Minibinder design against a Kibdelosporangium Crp/Fnr family regulator

The site posed a mixed chemical problem: strand backbone, nonpolar side chains and charged groups lay close together, and a binder had to cover them without leaving buried polar atoms unpaired. The target was a Crp/Fnr family transcriptional regulator from Kibdelosporangium, possibly a single domain of it. All structures and outcomes here were computed from models of the interface, and none was measured.

Target sequence: MRVAEIGTWVAVLRSGRVRVIGFDGGRIIATRGEGDILGEQALIDGKLRSATVQTDSPVRVLAVGVKEFDHVLGRHPRVMRVLCAVMSERLRQSDRALGSQGGDALTKVVRLLVSRAEDHGVRVEQGVSVNIGAQVNVARFLGVSRESVVRTLKALRDDGIISTRRGLVTIRDLDALRRRVE

Starting binder: MRNILLRILEEEYDTGDPEVFVVEVEIDPSRKGSSGSRPAEDFEAFFRRLRRRYERRRRRRRRRRR

Here is the predicted structure of the unmutated complex.
């Protein structure tokens, strides 16, 4: 019902994290963090799409109108390639989620951890640290039970592949993690 | 890279060019705003807040140029 070409905004997260909730009963479609774009569909097809954004903490964004963004594209031509790369990666993430509907919880959790490490991982003394948030939200995102996430994380922890602390996972051996789903 | 868009928008924000007009917005779920305590917000409401802030800044600039 909104006029997509007028008053539509694109935003990039400067700090904080948000969860994108789908219309299908509250399934988490995605998690976005610093550097991630929000509202990118308006840039592509000019349509506004409703989705629920949730956050438990302060979030700062840099926002610009879709029409004013044309000036950004003119000054920084590489931005279009960056947007294409973002959209391509988001499409692959959607494809992986669909393809893993028949997989087990181990495969889904491992793929999530690897993906987060590649996109947002922070190198620390013991390995690569990633923020996965609350385990109930991880389970909702992956379409598996919370208990299955807990068991899977415990198994990886017991094998020395990861350590866990309050929504953070430190991947001690990324190659061993990848091998678990080969 | 995933931070390239952020860096570019930060540059445009710091430059302040009126043709690009980038704004920073903070959303704090713990603040007592007009909506009260709302830890979640859909994208439509989120973008309505951004649009209102942008329009207020544009009106102030027009009045000052007069």
């Amino acid at each position: 019902m909104r006029v997509a070409e007028i008053g539509t905004w694109v935003a990039v997260l400067r700090s904080g994290r948000v969860r994108v909730i789908g219309f299908d009963g509250g399934r988490i479609i995605a998690t976005r963090g610093e550097g991630d774009i929000l509202g990118e569909q308006a840039l592509i097809d000019g349509k506004l799409r409703s989705a629920t954004v949730q956050t438990d903490s302060p979030v700062r964004v840099l926002a610009v109108g879709v029409k004013e963004f044309d000036h950004v594209l003119g000054r920084h031509p590489r931005v279009m390639r960056v947007l294409c790369a973002v959209m391509s990666e988001r499409l692959r993430q959607s494809d992986r989620a669909l393809g893993s509907q028949g997989g087990d919880a181990l495969t889904k959790v491992v793929r999530l951890l690897v993906s987060r490490a590649e996109d947002h991982g922070v190198r620390v003394e013991q390995g690569v640290s990633v923020n996965i948030g609350a385990q109930v939200n991880v389970a909702r995102f992956l379409g598996v039970s919370r208990e299955s996430v807990v068991r899977t994380l415990k198994a990886l922890r017991d094998d020395g592949i990861i350590s866990t602390r309050r929504g953070l996972v430190t991947i001690r051996d990324l190659d061993a993690l990848r091998r678990r789903v080969e | 890279m995933r931070n390239i868009l952020l860096r570019i928008l930060e540059e445009e924000y710091d430059t302040g060019d009126p043709e690009v007009f980038v704004v920073e917005v903070e959303i704090d779920p713990s603040r007592k705003g007009s909506s009260g305590s709302r830890p979640a917000e859909d994208f439509e409401a989120f973008f309505r807040r951004l649009r209102r802030r942008y329009e207020r800044r544009r009106r102030r600039r027009r009045r000052r140029r007069r």

The 66-residue binder met the target with a first helix, a strand and a second helix. Each design added mutations to the best sequence so far, called the working design, and was compared with it.

Design 1. With N3Y+L9E+E44Q in place, predicted binding fell sharply. Binder L9, in the first helix, had rested against target V12 and L62, whereas N3 and E44 had only grazed the target. The mutant could not be placed reliably. Burying a carboxylate among nonpolar side chains was the likeliest cost, although L9E was not tested alone.

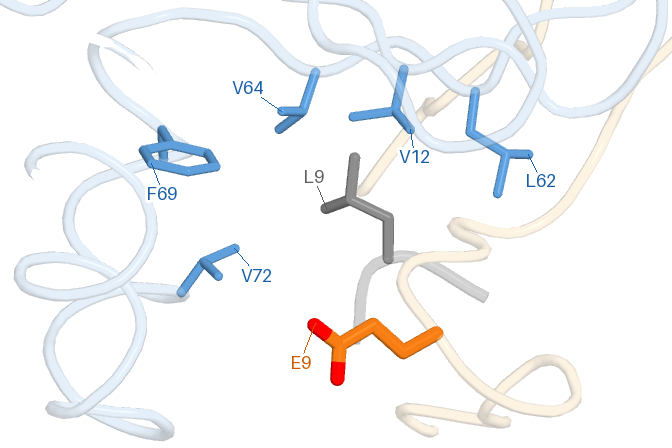
L9E is overlaid on the earlier pose near target V12, L62 and V64, with the old side chain gray, the new one orange and target residues blue. These views use one predicted model apiece and draw its polar contacts as dashes; the text follows the consensus of the predictions, so the two can differ.

Design 2. The mutant I8L+D42S+R51Y was classified as reducing predicted affinity. Binder I8 had touched target H76 and V79, binder R51 had lain against target W9, and loop residue D42 had lacked a steady partner. No dependable pose emerged, so the contacts could not show which mutation mattered.

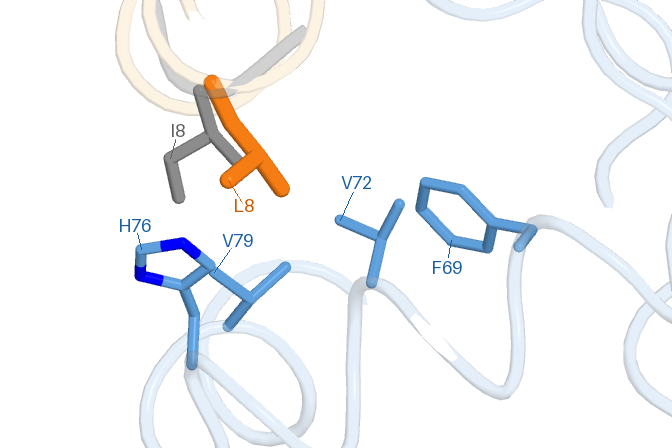
I8L is shown beside target V72, H76 and V79.

Design 3. E12F+V23T+V25I+F47W seemed to enhance predicted affinity, and this became the working design. In the second helix, F47 had touched target W9. The larger W47 also reached target I6, A11, L38, G39 and L48 and hydrogen-bonded to the I6 backbone, as suits an indole with its broad face and NH donor. In the first helix, E12F exchanged a salt bridge to target R75 and a hydrogen bond to H76 for packing against both residues and V72. Binder T23 and I25 kept the strand's backbone pairing. Either new ring could have contributed to the gain.

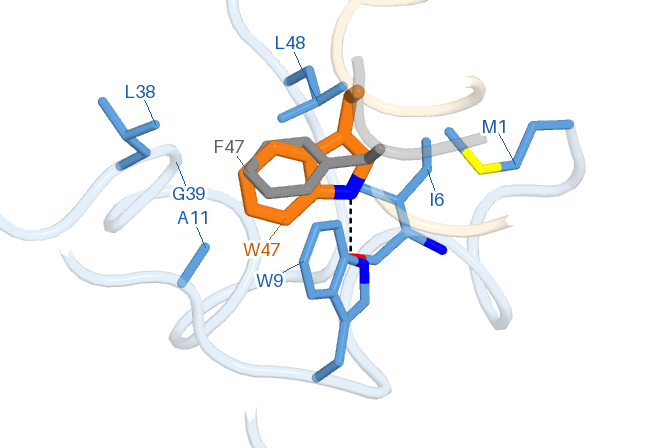
F47W is shown among target I6, W9, A11, L38 and L48.

Design 4. With E19G+P39F+R48Y in place, computed binding fell. Binder loop residue F39 gained packing against target Q54, but R48Y gave up contact with target M1, and binder position 19 stayed marginal. Binder L5 and L6 also lost contacts with target V12, F69 and L62, so poorer seating of the first helix may have outweighed the gains.

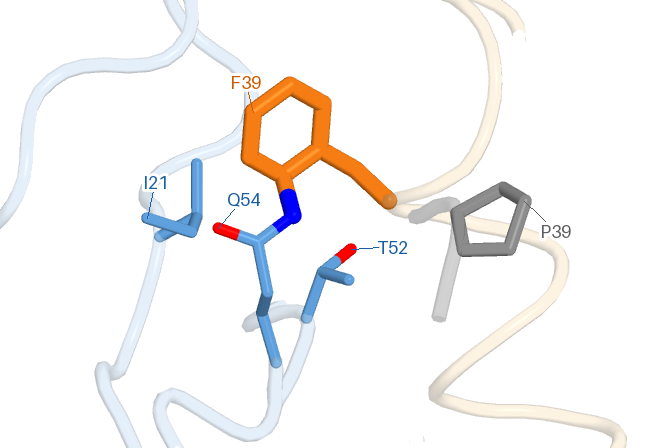
P39F is shown near target I21, T52 and Q54, with the old binder overlaid on the new pose.

Design 5. The mutant L5Y+T23Y+E41L was classified as strongly affinity-reducing in the prediction. Binder L5 had contacted target V12 and F69, while Y5 spread across V12, I37, V79, V82 and L83 and hydrogen-bonded to the target backbone. Binder Y23 and L41 kept their backbone bonds to target A63 and V53. The contacts did not readily explain the large loss, though binder R38 came near the like-charged target R19.

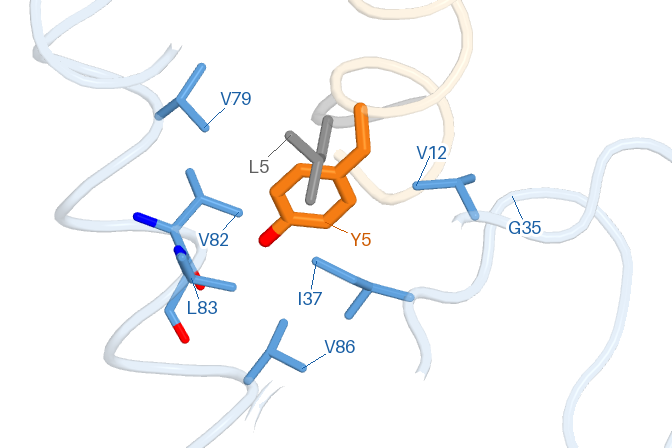
L5Y is shown against target V12, I37, V79, V82 and L83.

Design 6. I27F+R51G+E55H appeared to enhance modelled affinity, and all three mutations were carried forward. Strand residue F27 kept the backbone bond to target V59. In the second helix, R51G surrendered a salt bridge to target E5 and most contact with W9. Binder H55, unlike the glutamate before it, engaged the target, touching V3 and hydrogen-bonding to T8, and binder R48 reached target I6. The helix may have settled more favorably, but no mutation could be credited alone.

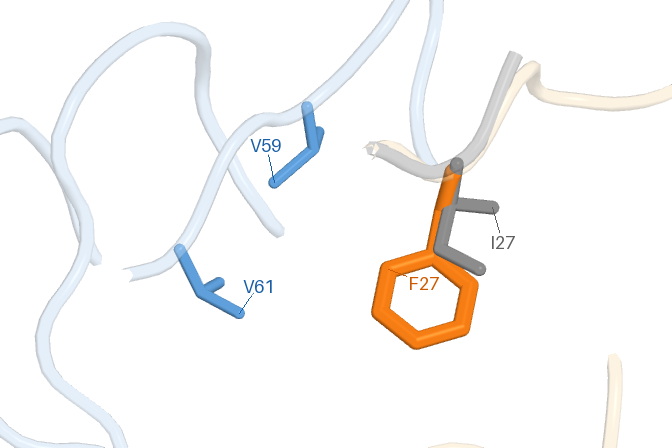
I27F is shown beside target V59 and V61.

Design 7. With V20R+P29R+Y54F in place, predicted binding dropped steeply. In the binder's loops, V20 had contacted target H71 and V72, and P29 had contacted target T55, S57 and P58. Binder Y54 had hydrogen-bonded to the backbone of target G65. The mutant's pose was uncertain, and either the missing hydroxyl or the bulky new charges could have been responsible.

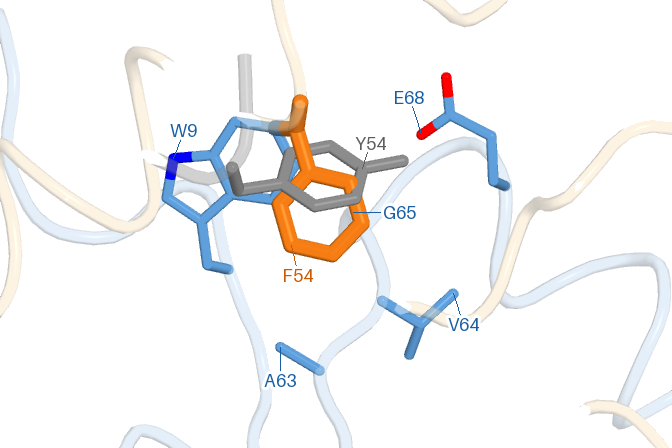
Y54F is shown near target W9, A63, V64, G65 and E68.

Design 8. The mutant F27Y+R38P+F43E+H55Y was predicted to be affinity-reducing. Binder F43 had nestled against target G39, L48 and V53, with a backbone bond to A51. E43 lay instead along target V53, Q54 and T55, and binder W47 lost its bond to target I6. Binder Y27 added contact with target T55, while P38 and Y55 made little or none. A charge at binder position 43 plausibly unsettled the nonpolar cluster shared with W47.

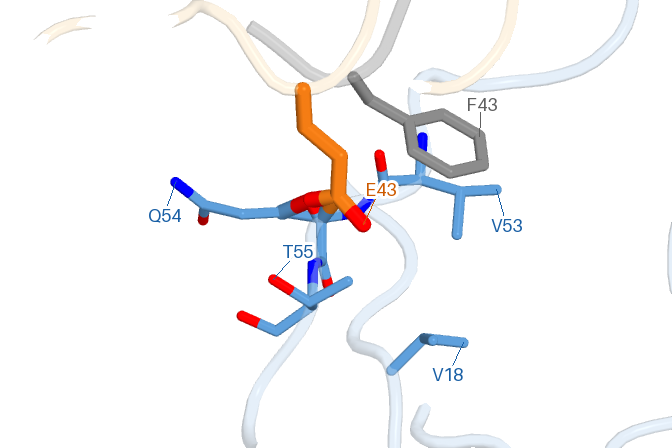
F43E is shown near target V53, Q54 and T55, with the old binder overlaid on the new pose.

Design 9. V22E+E26R+F43Y seemed to diminish computed affinity greatly. Binder V22 had covered target L62 and V64, whereas E22 left V64 and formed salt bridges with target R14 and R60. E26R moved its contact from target R60 to P58, and F43Y traded target G39 and L48 for R49. The pose shifted, and binder T23 lost its backbone bond to target A63. The new salt bridges apparently did not repay the lost packing and strand pairing.

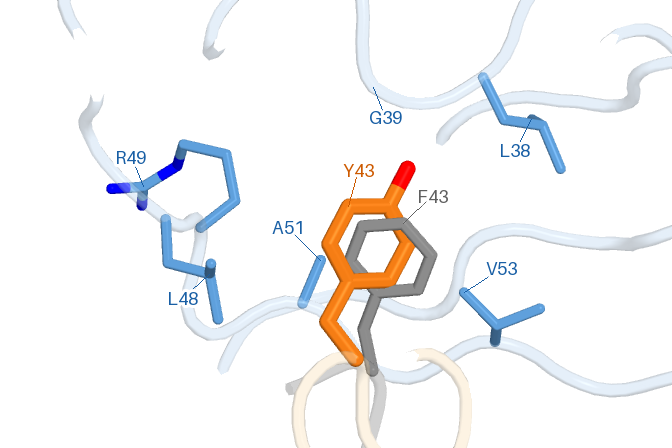
F43Y is shown among target G39, L48, R49, A51 and V53.

Design 10. With F12A+W47F+R58L in place, modelled binding fell. Binder A12 no longer reached target V72, R75 or H76. Binder F47 kept much of the tryptophan's packing but lacked the contact with target A11 and the bond to I6. R58L removed a salt bridge to target E68. Each mutation took something away, so the cost may have been shared.

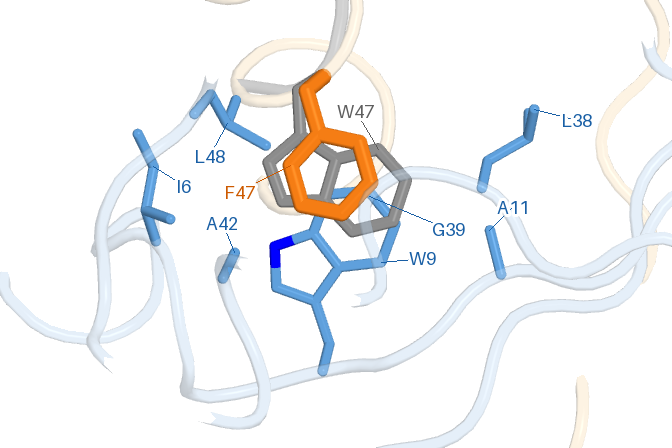
W47F is shown among target I6, W9, A11 and L48.

Design 11. The mutant V20Y+E24I+F27Y+W47F was classified as greatly reducing predicted affinity. Strand residue E24 had formed salt bridges with target R14 and R60, which isoleucine could not make, and W47F again removed the indole donor. Binder V20 had touched target H71 and V72, and binder F27 had paired with target V59. Without a trustworthy new pose, the lost charge pairing remained only a plausible contributor.

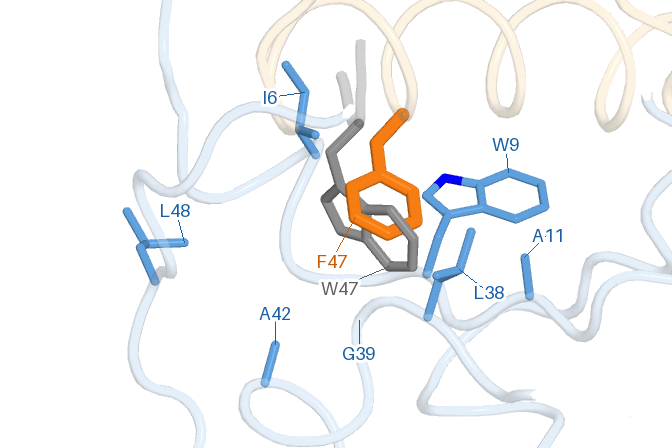
W47F is shown with target I6, W9, L38 and G39.

Design 12. M1S+Y13E+A40P seemed to enhance predicted affinity, and the mutations entered the working design. Binder Y13 had leaned on target R14 and L62, whereas E13 formed a salt bridge with R14. Loop residue A40 had hardly reached the target, but P40 packed against target I21 and Q54. Binder position 1 stayed out of contact. Charge pairing and a stiffer, better-packed loop were both reasonable explanations.

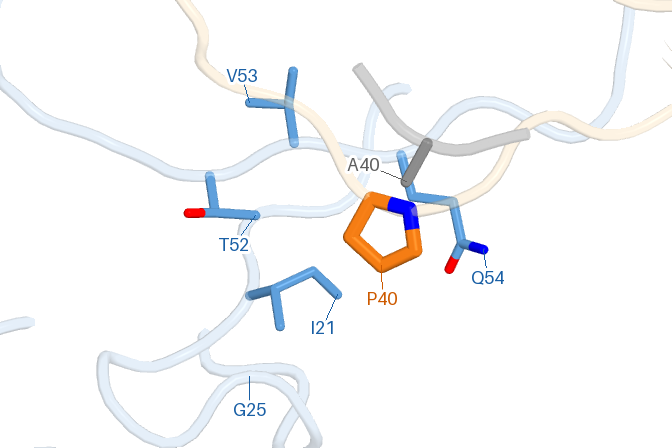
A40P is shown near target I21, T52, V53 and Q54.

Design 13. With L9I+E19V+R58N in place, computed binding fell sharply. Binder L9 had fitted against target V12, L62 and V64, binder E19 had touched target H71, and binder R58 had paired with target E68. No reliable pose was found. Isoleucine's branching may have suited the helix or its seat poorly, but the other mutations could also have mattered.

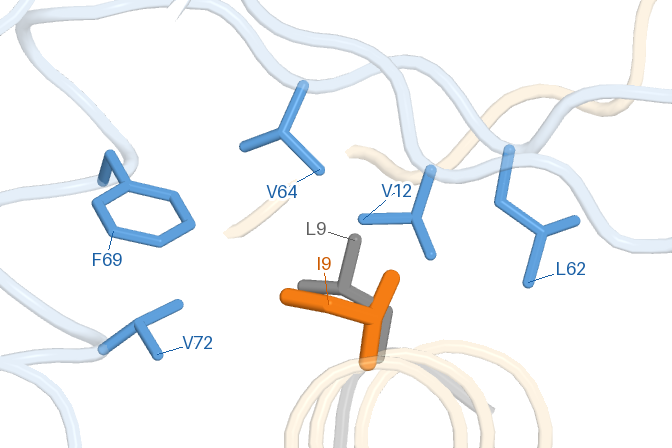
L9I is shown beside target V12, L62 and V64.

Design 14. The mutant L9R+F21H+P40M+W47T was predicted to be strongly affinity-reducing. L9R put a charge where leucine had met nonpolar target residues, and W47T left a small side chain where the indole had spanned target W9, L38 and L48. Binder F21 had bonded through its backbone to target E68, and binder P40 had met target I21 and Q54. The complex could not be modelled with confidence, possibly because both helices lost an anchor.

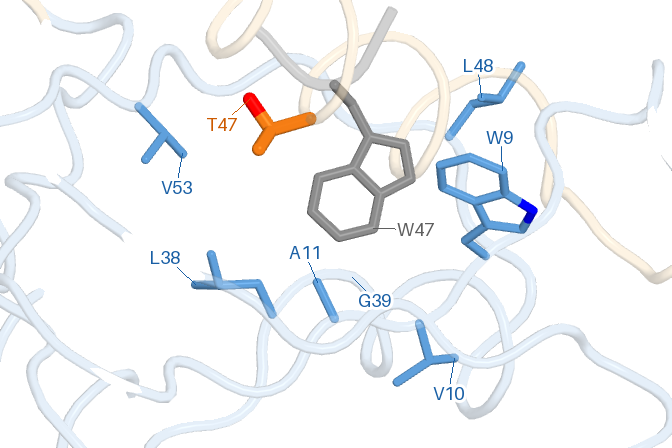
W47T is shown among target W9, A11, L38 and L48.

Design 15. I25V+W47Y+H55Y appeared to diminish modelled affinity. Binder V25 kept its backbone bond to target V61 but lost the packing there. Binder Y47 hydrogen-bonded to target W9 rather than I6 and no longer reached V10, A11, L38 or G39. H55Y moved its contacts from target E5 to G7, T8 and W9. Incomplete filling of the tryptophan's pocket was a likely cost.

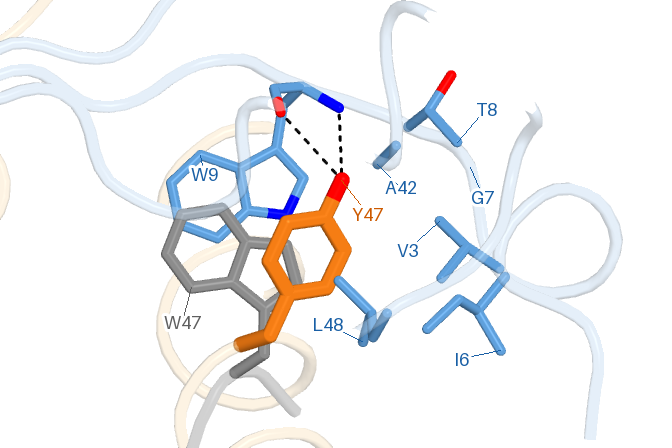
W47Y is shown near target V3, I6, W9 and L48.

The best overall was design 12, which combined the mutations of designs 3, 6 and 12. It was predicted to bind far better than the start, with a confidently modelled interface.

Final binder: SRNILLRILEEFEDTGDPEVFVTEIEFDPSRKGSSGSRPPEDFEAFWRRLGRRYHRRRRRRRRRRR

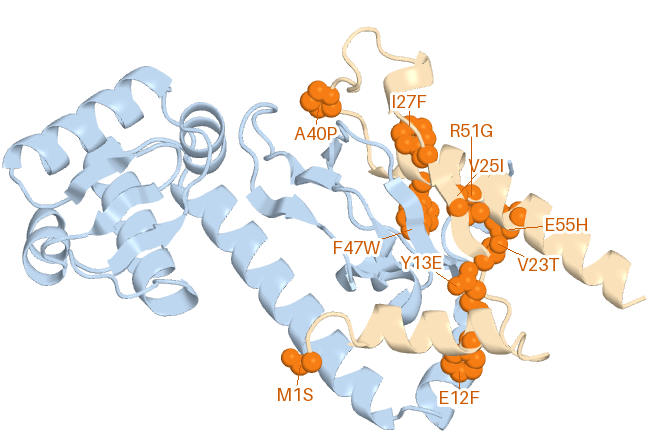
The final complex is shown with the target pale blue, the binder pale orange and side chains that differ from the start as orange spheres.

The predictions favored a paired strand flanked by well-packed helices, though each residue preference was inferred from grouped mutations. Binder positions 23, 25 and 27 supplied backbone bonds to target A63, V61 and V59. The first helix did best with leucines at 5 and 9 facing target V12, and phenylalanine at 12 against target V72, R75 and H76. The second did best with phenylalanine at 43 and tryptophan at 47 around target G39 and L48, and tyrosine at 54 by target G65. Favored designs also had proline at 40, glutamates at 10, 13 and 24 near target R14, and arginine at 58 opposite target E68. The predictions disfavored designs that put charge at the binder's nonpolar positions 9, 20, 22 or 43, shrank its W47, or gained side-chain contacts at the expense of strand pairing.